Redesigning an antibody Fv against Evasin P1183

The target, Evasin P1183 from the tick Amblyomma triste: EAPKDDFEYDGGCPFVVLDNGTHVKPAGCSHLCNGAPETLDNIECYNVTEEVAKRMTPGIPYACWLGWCSKGECKRDNRTEVCYRGSEEE

The starting antibody: VH: QVQLVQSGAEVKKPGSSVKVSCKASGYTFTDYIIHWVRQAPGQGLEWIGVINPEFGKTAYNQKFKGRATITADKSTSTAYMELSSLRSEDTAVYYCARDPPPWPFGPPYFDVWGQGTLVTVSS VL: QIQLTQSPSSLSASVGDRVTITCSASSSVLYFYWYQQKPGKAPKAWIYKTSTLASGVPSRFSGSGSGTDYTLTISSLQPEDFATYYCQQNDDNPLTFGGGTKVEIK

Predicted structure:
């Protein structure tokens, strides 16, 4: 049974996000979806690649650099906040 | 020169508490998170917990939750780990170690360690 | 908690030998980390992201693996490589380490 292997996504594939305890923001501003590039523009982001974000330890209060997406790149703007891969621990 | 310098060795009685300090220099203290790890004599390494010093957020190994308290003082660039209700099996060298922020290209690892603080718990 | 079983716990080898240390996780992890520790000193970061050498680590060291099974290999053992090596996972809280492999001169 192939299930529910319908991985259709409106507008593409979901981006990896990190959580600051109240909101989620994308990790970086570009990725591949079924081999095709997808990018984000003009939204707040974490200055970290999607690959690195996937390797963060869940529940650890990392010091995460913020920025804004511009042409698929997260442009850092000198802000820092706590962010988590998944929910914060306690 | 990036350094983590820890407080000196301590001898404690069972049931008491110890507070180990870890003073950072040579980098922006609040840009890195600080982990605490211990090593009993002749044994391996055991993670205790971590603090984000900018915001005071912590996470703990469940084994130590309720006994360990990790804090940081931004004004002195110093992290602290306090362990209460000490037992003889808490005899160990206690290390602080910093963990780089997530970078665009590299995952965190413990890149700089303090020299270690021996805590001996004996009756 | 992800348990790491490191083997062997110790080994004796001669300068020039190829040495392989293994580490098995109780569940699949994304990456492993390796630390070198010499007596009386703090551990040093040695290999991160399973296979990337930390700054200053000689190219005779390599790391590999995926899923639950990971290795550290020294292609030609040198006198300065006699130490204890620890594997580590950071895939889940608590972060855990293997029991260590002490590499001794034969």

The site includes a helical stretch bearing Val52, Lys54 and Arg55, a loop from Met56 to Pro61, and strands bearing Tyr62 to Trp65 and Thr80 to Val82, with Asn47 to Thr49 alongside. Antibody residues are marked VH or VL, and unmarked residues belong to the target; numbering is sequential along each chain. All structures and binding outcomes here come from a predictive model, not from measurement.

Q: Round 1 tries VH P104N+F105I. The proline touches Asn47 and hydrogen-bonds to Thr49 through its backbone; the phenylalanine grazes Val52. What happens?

A: Predicted binding is about unchanged, so the starting design stays. VH Ile105 meets Thr49, but VH Asn104 has no lasting contact. Gains and losses may cancel.

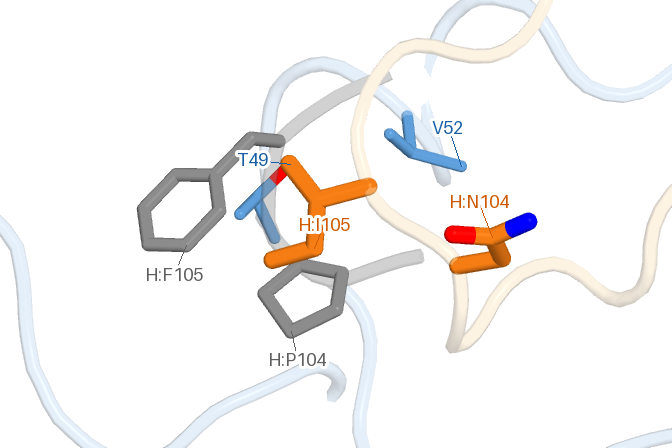
VH P104N+F105I near Thr49 and Val52, with old side chains gray, new ones orange and target residues blue. Only one of the repeated predictions is pictured each time, with dashes for its possible hydrogen bonds; the discussion ignores those that don't recur across predictions.

Q: Round 2 makes VH A59H+P101F. The alanine skims Gly59 to Pro61, and the proline rests against Ala63 and Trp65. How do larger rings fare?

A: The model finds binding far less likely. It cannot place the antibody reliably, so crowding is only a guess, and neither mutation can be singled out.

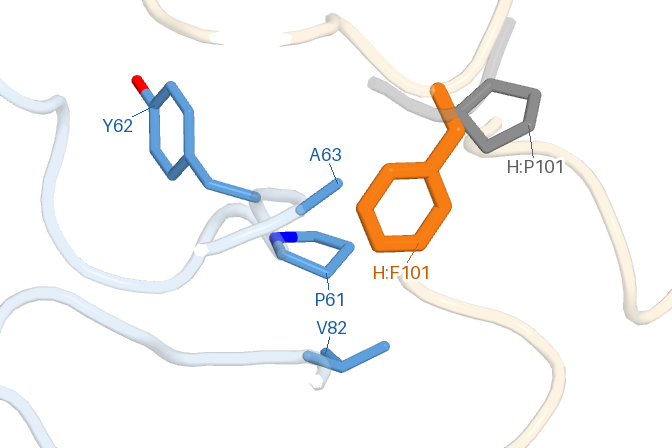
VH P101F with Pro61, Tyr62, Ala63 and Val82.

Q: In round 3, VH T58N replaces a threonine that only brushes Pro61. Does it matter?

A: Yes, by the model, binding becomes less likely. Asparagine brushes Pro61 just as lightly, so the local contacts do not explain the decline.

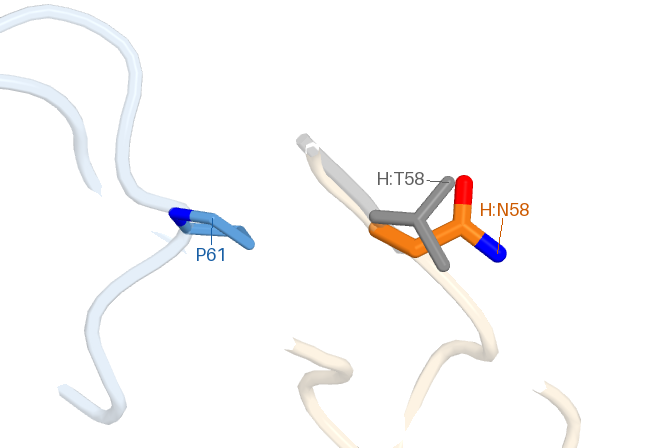
VH T58N beside Pro61.

Q: Round 4 tries VH N52L+P101L. The asparagine hydrogen-bonds to the backbone of Pro61 and Tyr62 and touches Val82; the proline meets Ala63 and Trp65. What do two leucines do?

A: They leave the predicted chance of binding about level and are not kept. VH Leu52 covers Pro61, Tyr62, Ala63 and Val82, while VH Leu101 meets Tyr62. Nonpolar contact may offset the lost hydrogen bonds.

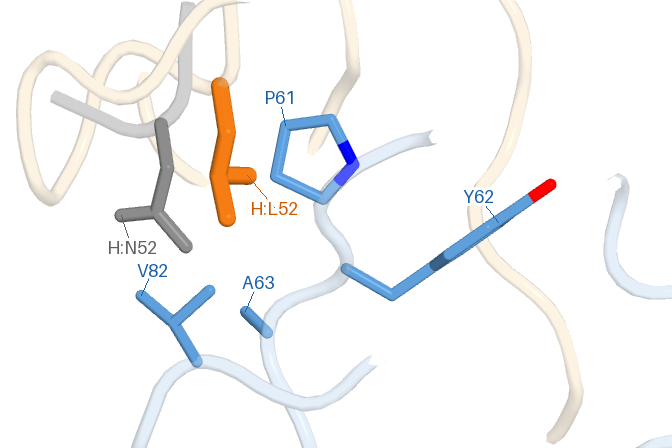
VH N52L with Pro61, Tyr62, Ala63 and Val82.

Q: Round 5 combines VH I33Y + VL L30Q, whose old side chains lie against Tyr62 and Lys54 respectively. What follows?

A: This design is far less likely to bind, by the model. No reliable arrangement emerges to show which mutation is responsible.

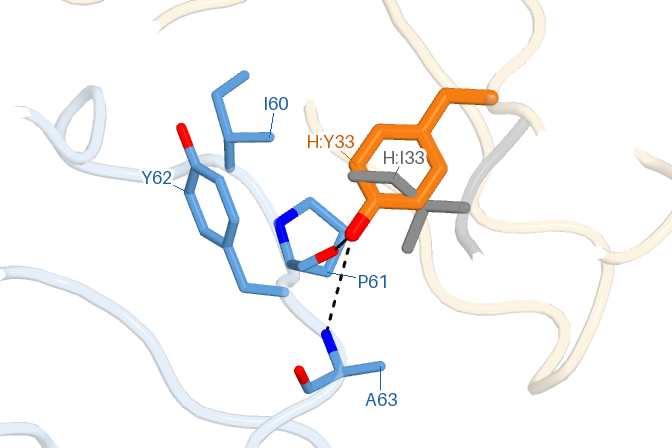
VH I33Y with Ile60 to Ala63.

Q: Round 6 changes the same isoleucine beside Tyr62 with VH I33F alone. How does it compare with the start?

A: Binding is again predicted to be far less likely, with no dependable structure. Both aromatic substitutions suggest that this space is too tight for a ring.

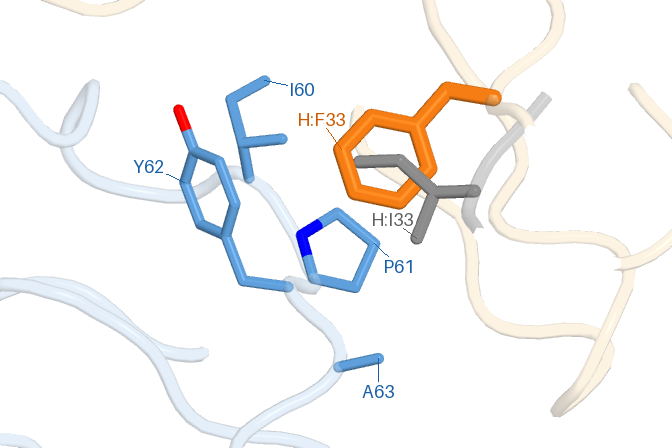
VH I33F with Ile60 to Ala63.

Q: Round 7 makes VH W103I + VL L30D+N90D. The tryptophan grazes Asn47, Val48 and Val52, the leucine touches Lys54, and the asparagine's backbone bonds to Thr57. What is the effect?

A: The model makes binding more likely, and this becomes the best design so far. VH Ile103 still only grazes the target, VL Asp30 has no steady partner, and VL Asp90 keeps the backbone bond. Elsewhere, VL Lys49 gains a salt bridge to Glu51. Added negative charge may suit the region around Lys54 and Arg55, but no mutation is tested separately.

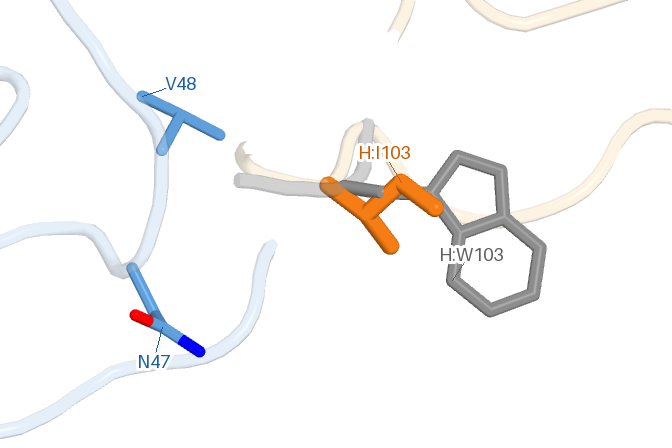
VH W103I near Asn47 and Val48.

Q: Round 8 tries VH E54L+D99V. The glutamate has no stable contact, and the aspartate scarcely reaches Tyr62. What does replacing both acids do?

A: It makes binding less likely in the model. VH Leu54 reaches Thr80 and Glu81, but neighbouring VH Phe55 loses Glu81 and Val82, and VH Val99 finds no partner. The exchange may cost more than it brings.

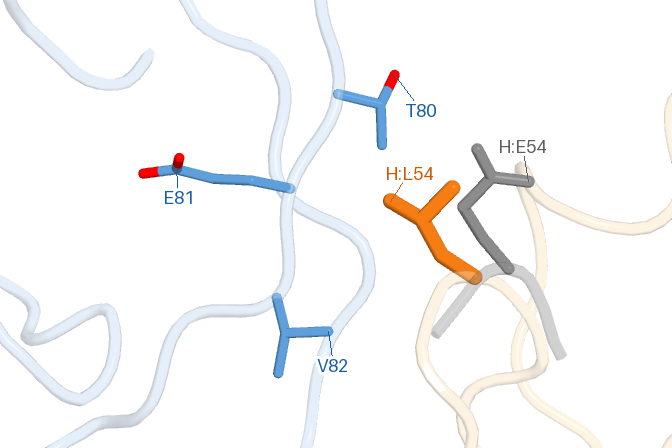
VH E54L with Thr80, Glu81 and Val82.

Q: Round 9 makes VH E54L+P107D, at two positions without steady target contact. What results?

A: The pair is more likely to bind, by the model, and is carried forward. VH Asp107 forms a salt bridge with Arg55, while VH Leu54 just brushes Ala63. Charge pairing is a plausible reason. Since VH E54L also appears in round 8, suspicion there shifts toward VH D99V.

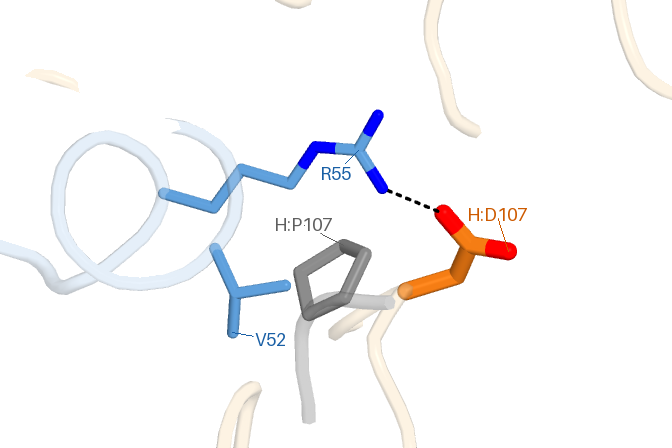
VH P107D with Val52 and Arg55.

Q: Round 10 tries VH N52L + VL D92R. The asparagine now touches Pro61 and bonds to its backbone; the aspartate skims Thr57 and Pro58. How does this go?

A: Modelled binding becomes more likely, and both mutations join the best design so far. VH Leu52 spreads across Pro61, Tyr62 and Ala63, while VL Arg92 stays peripheral. The asparagine has already lost its Tyr62 bond in round 9, so leucine may sacrifice less than in round 4, though the accompanying mutation also differs.

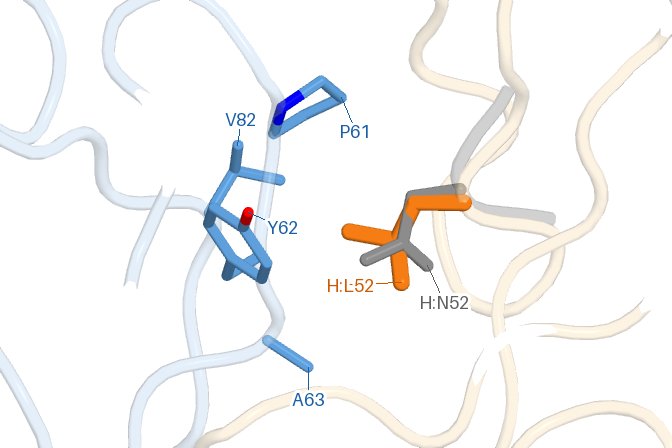
VH N52L among Pro61, Tyr62, Ala63 and Val82.

Q: In round 11, VH P108D replaces a proline lying against Arg55. What does an acid do here?

A: The model rates it far less likely to bind. VH Asp108 does form a salt bridge with Arg55, but burying a charge next to VH Asp107 may cost more than the bridge returns.

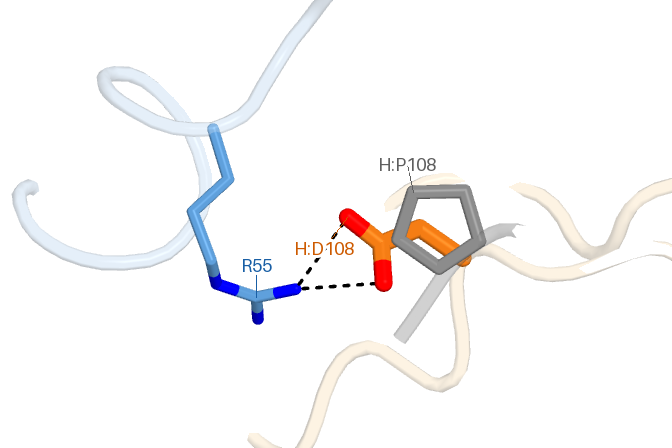
VH P108D beside Arg55.

Q: Round 12 makes VH G106A, at a glycine in faint contact with Arg55. What does one methyl group change?

A: Binding is less likely, the model says. The alanine merely grazes Val52, so perhaps the loop benefits from glycine's flexibility; the contacts give no clear cause.

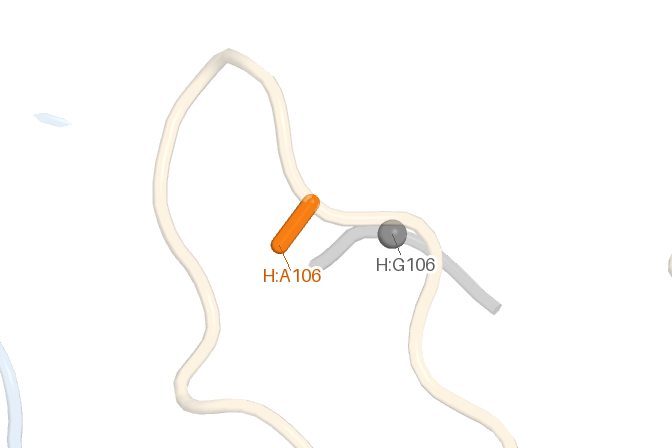
VH G106A, with no target residue close enough to draw.

Q: Round 13 combines VH T58V + VL D90N+N93M. The threonine skims Pro61, the aspartate's backbone bonds to Thr57, and the asparagine lightly meets Thr57, Pro58 and Ile60. What is the net effect?

A: Binding looks about equally likely to the model, and nothing is kept. VH Val58 and VL Asn90 repeat the old contacts. VL Met93 settles against Gly59 and Ile60, but VH Trp47 and VH Ala59 lose Ile60, possibly an even trade.

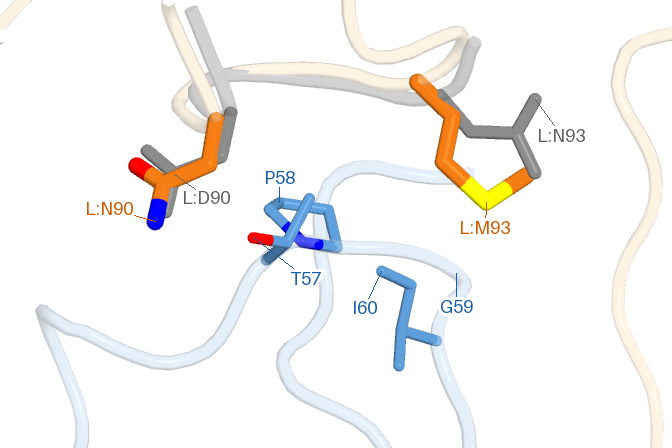
VL D90N+N93M with Thr57 to Ile60.

Q: Round 14 tries VH G106A+P108N. The glycine brushes Arg55, and the proline leans on it. What happens?

A: The prediction shifts toward less likely binding. VH Ala106 bonds to Arg55 through its backbone, but VH Asn108 hardly reaches it. A polar side chain may suit this spot poorly, although the alanine is already unfavorable alone.

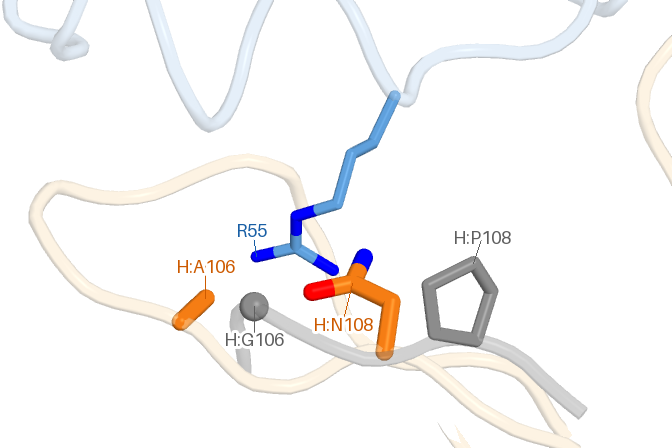
VH G106A+P108N around Arg55.

Q: Round 15 replaces that proline against Arg55 through VH P108L. How does leucine fare?

A: It is slightly more likely to bind, by the model, and gives the new best design so far. VH Leu108 contacts Val52, Arg55 and Met56. Taken with the aspartate and asparagine results, this suggests a nonpolar patch that includes the arginine's hydrocarbon stem.

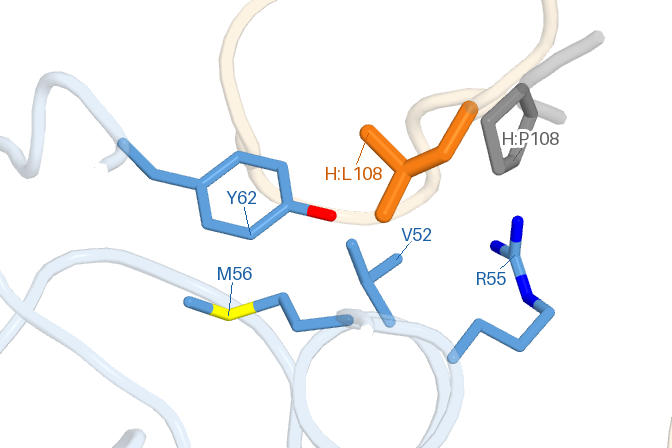
VH P108L with Val52, Arg55, Met56 and Tyr62.

Q: Round 16 makes VH G106Q, where the glycine's backbone now bonds to Arg55. Does the side chain make a difference?

A: Predicted binding hardly moves, so glycine stays. Glutamine preserves the backbone bond, and VH Asp107 regains a salt bridge to Arg55 that the best design so far lacks. Glycine's flexibility is apparently not essential in this version of the loop.

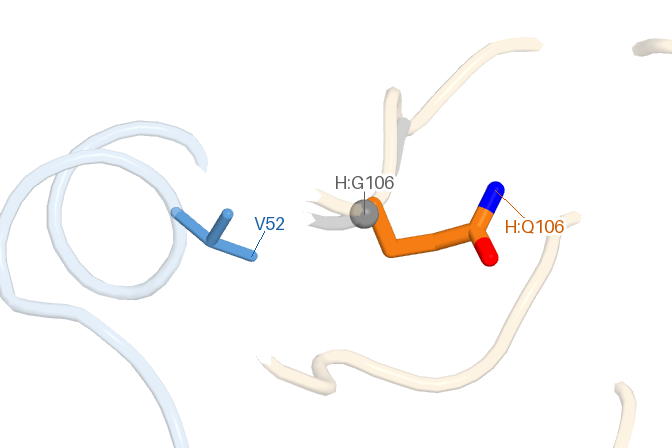
VH G106Q near Val52.

Q: Round 17 tries VH P104N alone, with the proline now resting on Asn47 and Val48. What follows?

A: By the model, the antibody is less likely to bind. As in round 1, the asparagine makes no steady contact, and here VH Phe105 and VH Gly106 lose their backbone bonds to the target. Proline may hold the loop in shape; the different neighbours in round 1 may have masked its loss.

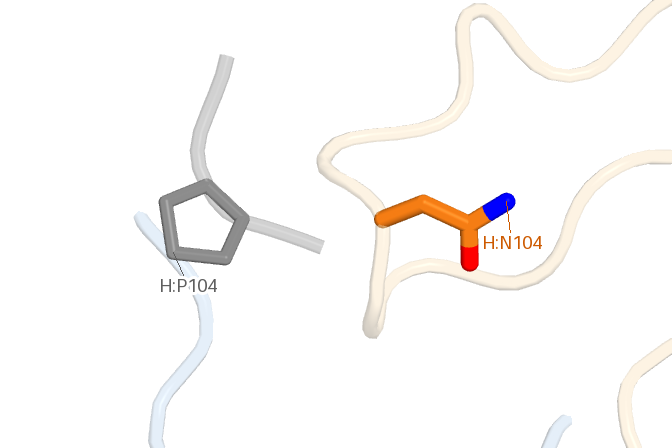
VH P104N, with no target residue near enough to show.

Q: Round 18 combines VH I33L+P104G + VL F32M. The isoleucine touches Tyr62, the proline meets Asn47 and Val48, and the phenylalanine has no lasting target contact. How do they fare together?

A: Binding comes out slightly less likely in the model. VH Leu33 keeps Tyr62, VH Gly104 makes backbone bonds with Asn47 and Thr49, and VL Met32 stays uninvolved. Those bonds may partly repay the loss of proline, but the effects cannot be separated.

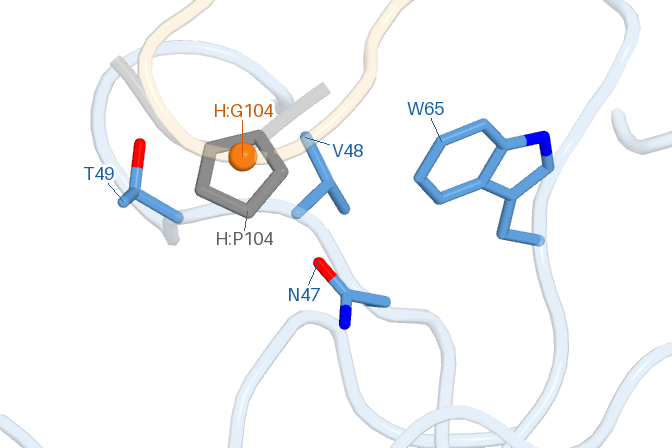
VH P104G with Asn47, Val48, Thr49 and Trp65.

Q: Round 19 makes VH L52W+F55H. The leucine covers Pro61 to Ala63 and Val82; the phenylalanine covers Thr80 to Val82. What is the outcome?

A: The model judges binding far less likely. VH Trp52 leaves Pro61 and Tyr62 for Thr80 and Glu81, while VH His55 retains only Val82. The bulky tryptophan may displace its neighbour, and the more polar histidine may cover this strand poorly.

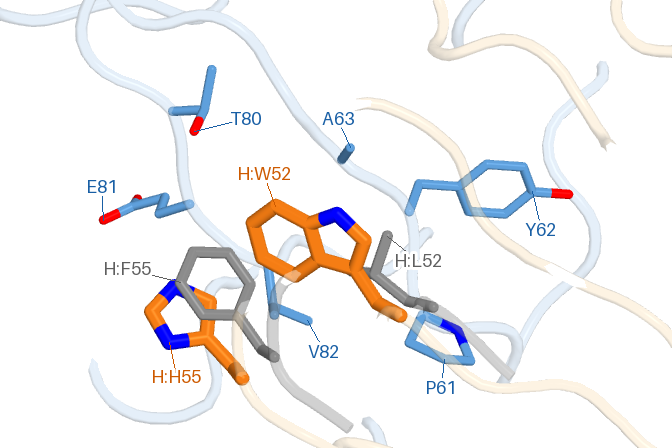
VH L52W+F55H with Pro61 to Ala63 and Thr80 to Val82.

The best design overall comes from round 15 and carries VH N52L+E54L+W103I+P107D+P108L and VL L30D+N90D+D92R. The model places it confidently and finds it far more likely to bind than the start.

Its sequence: VH: QVQLVQSGAEVKKPGSSVKVSCKASGYTFTDYIIHWVRQAPGQGLEWIGVILPLFGKTAYNQKFKGRATITADKSTSTAYMELSSLRSEDTAVYYCARDPPPIPFGDLYFDVWGQGTLVTVSS VL: QIQLTQSPSSLSASVGDRVTITCSASSSVDYFYWYQQKPGKAPKAWIYKTSTLASGVPSRFSGSGSGTDYTLTISSLQPEDFATYYCQQDDRNPLTFGGGTKVEIK

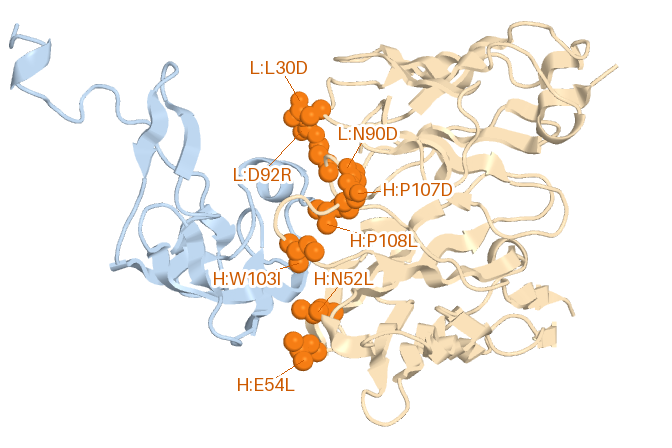
The final complex, with the target pale blue, the antibody pale orange and side chains changed from the start as orange spheres.

The predictions favor closely fitted nonpolar cover across this site. VH Trp47 and VH Val50 meet Ile60, a medium aliphatic residue like VH Ile33 meets Tyr62, VH Leu52 spans Pro61 to Ala63, and VH Phe55 lies along Thr80 to Val82. Toward the helix, they favor VH Pro104 against Asn47 and Val48 and, modestly, VH Leu108 against Val52, Arg55 and Met56. VH Pro102 and VL Tyr31 add contact with Met56 and Arg55 respectively.

Backbone hydrogen bonds reach Thr49, Arg55 and Thr57, and those from VH Gly106 and VL Asp90 survive some side-chain changes. An acid at VH position 107 appears useful near Arg55, though its salt bridge is absent from the final structure.

The predictions disfavor aromatic rings at VH position 33, an acid at VH position 108, asparagine at VH position 58, alanine at VH position 106, and the pairs VH A59H+P101F and VH L52W+F55H. A new contact, even a salt bridge, seems to help only when the side chain also suits its surroundings.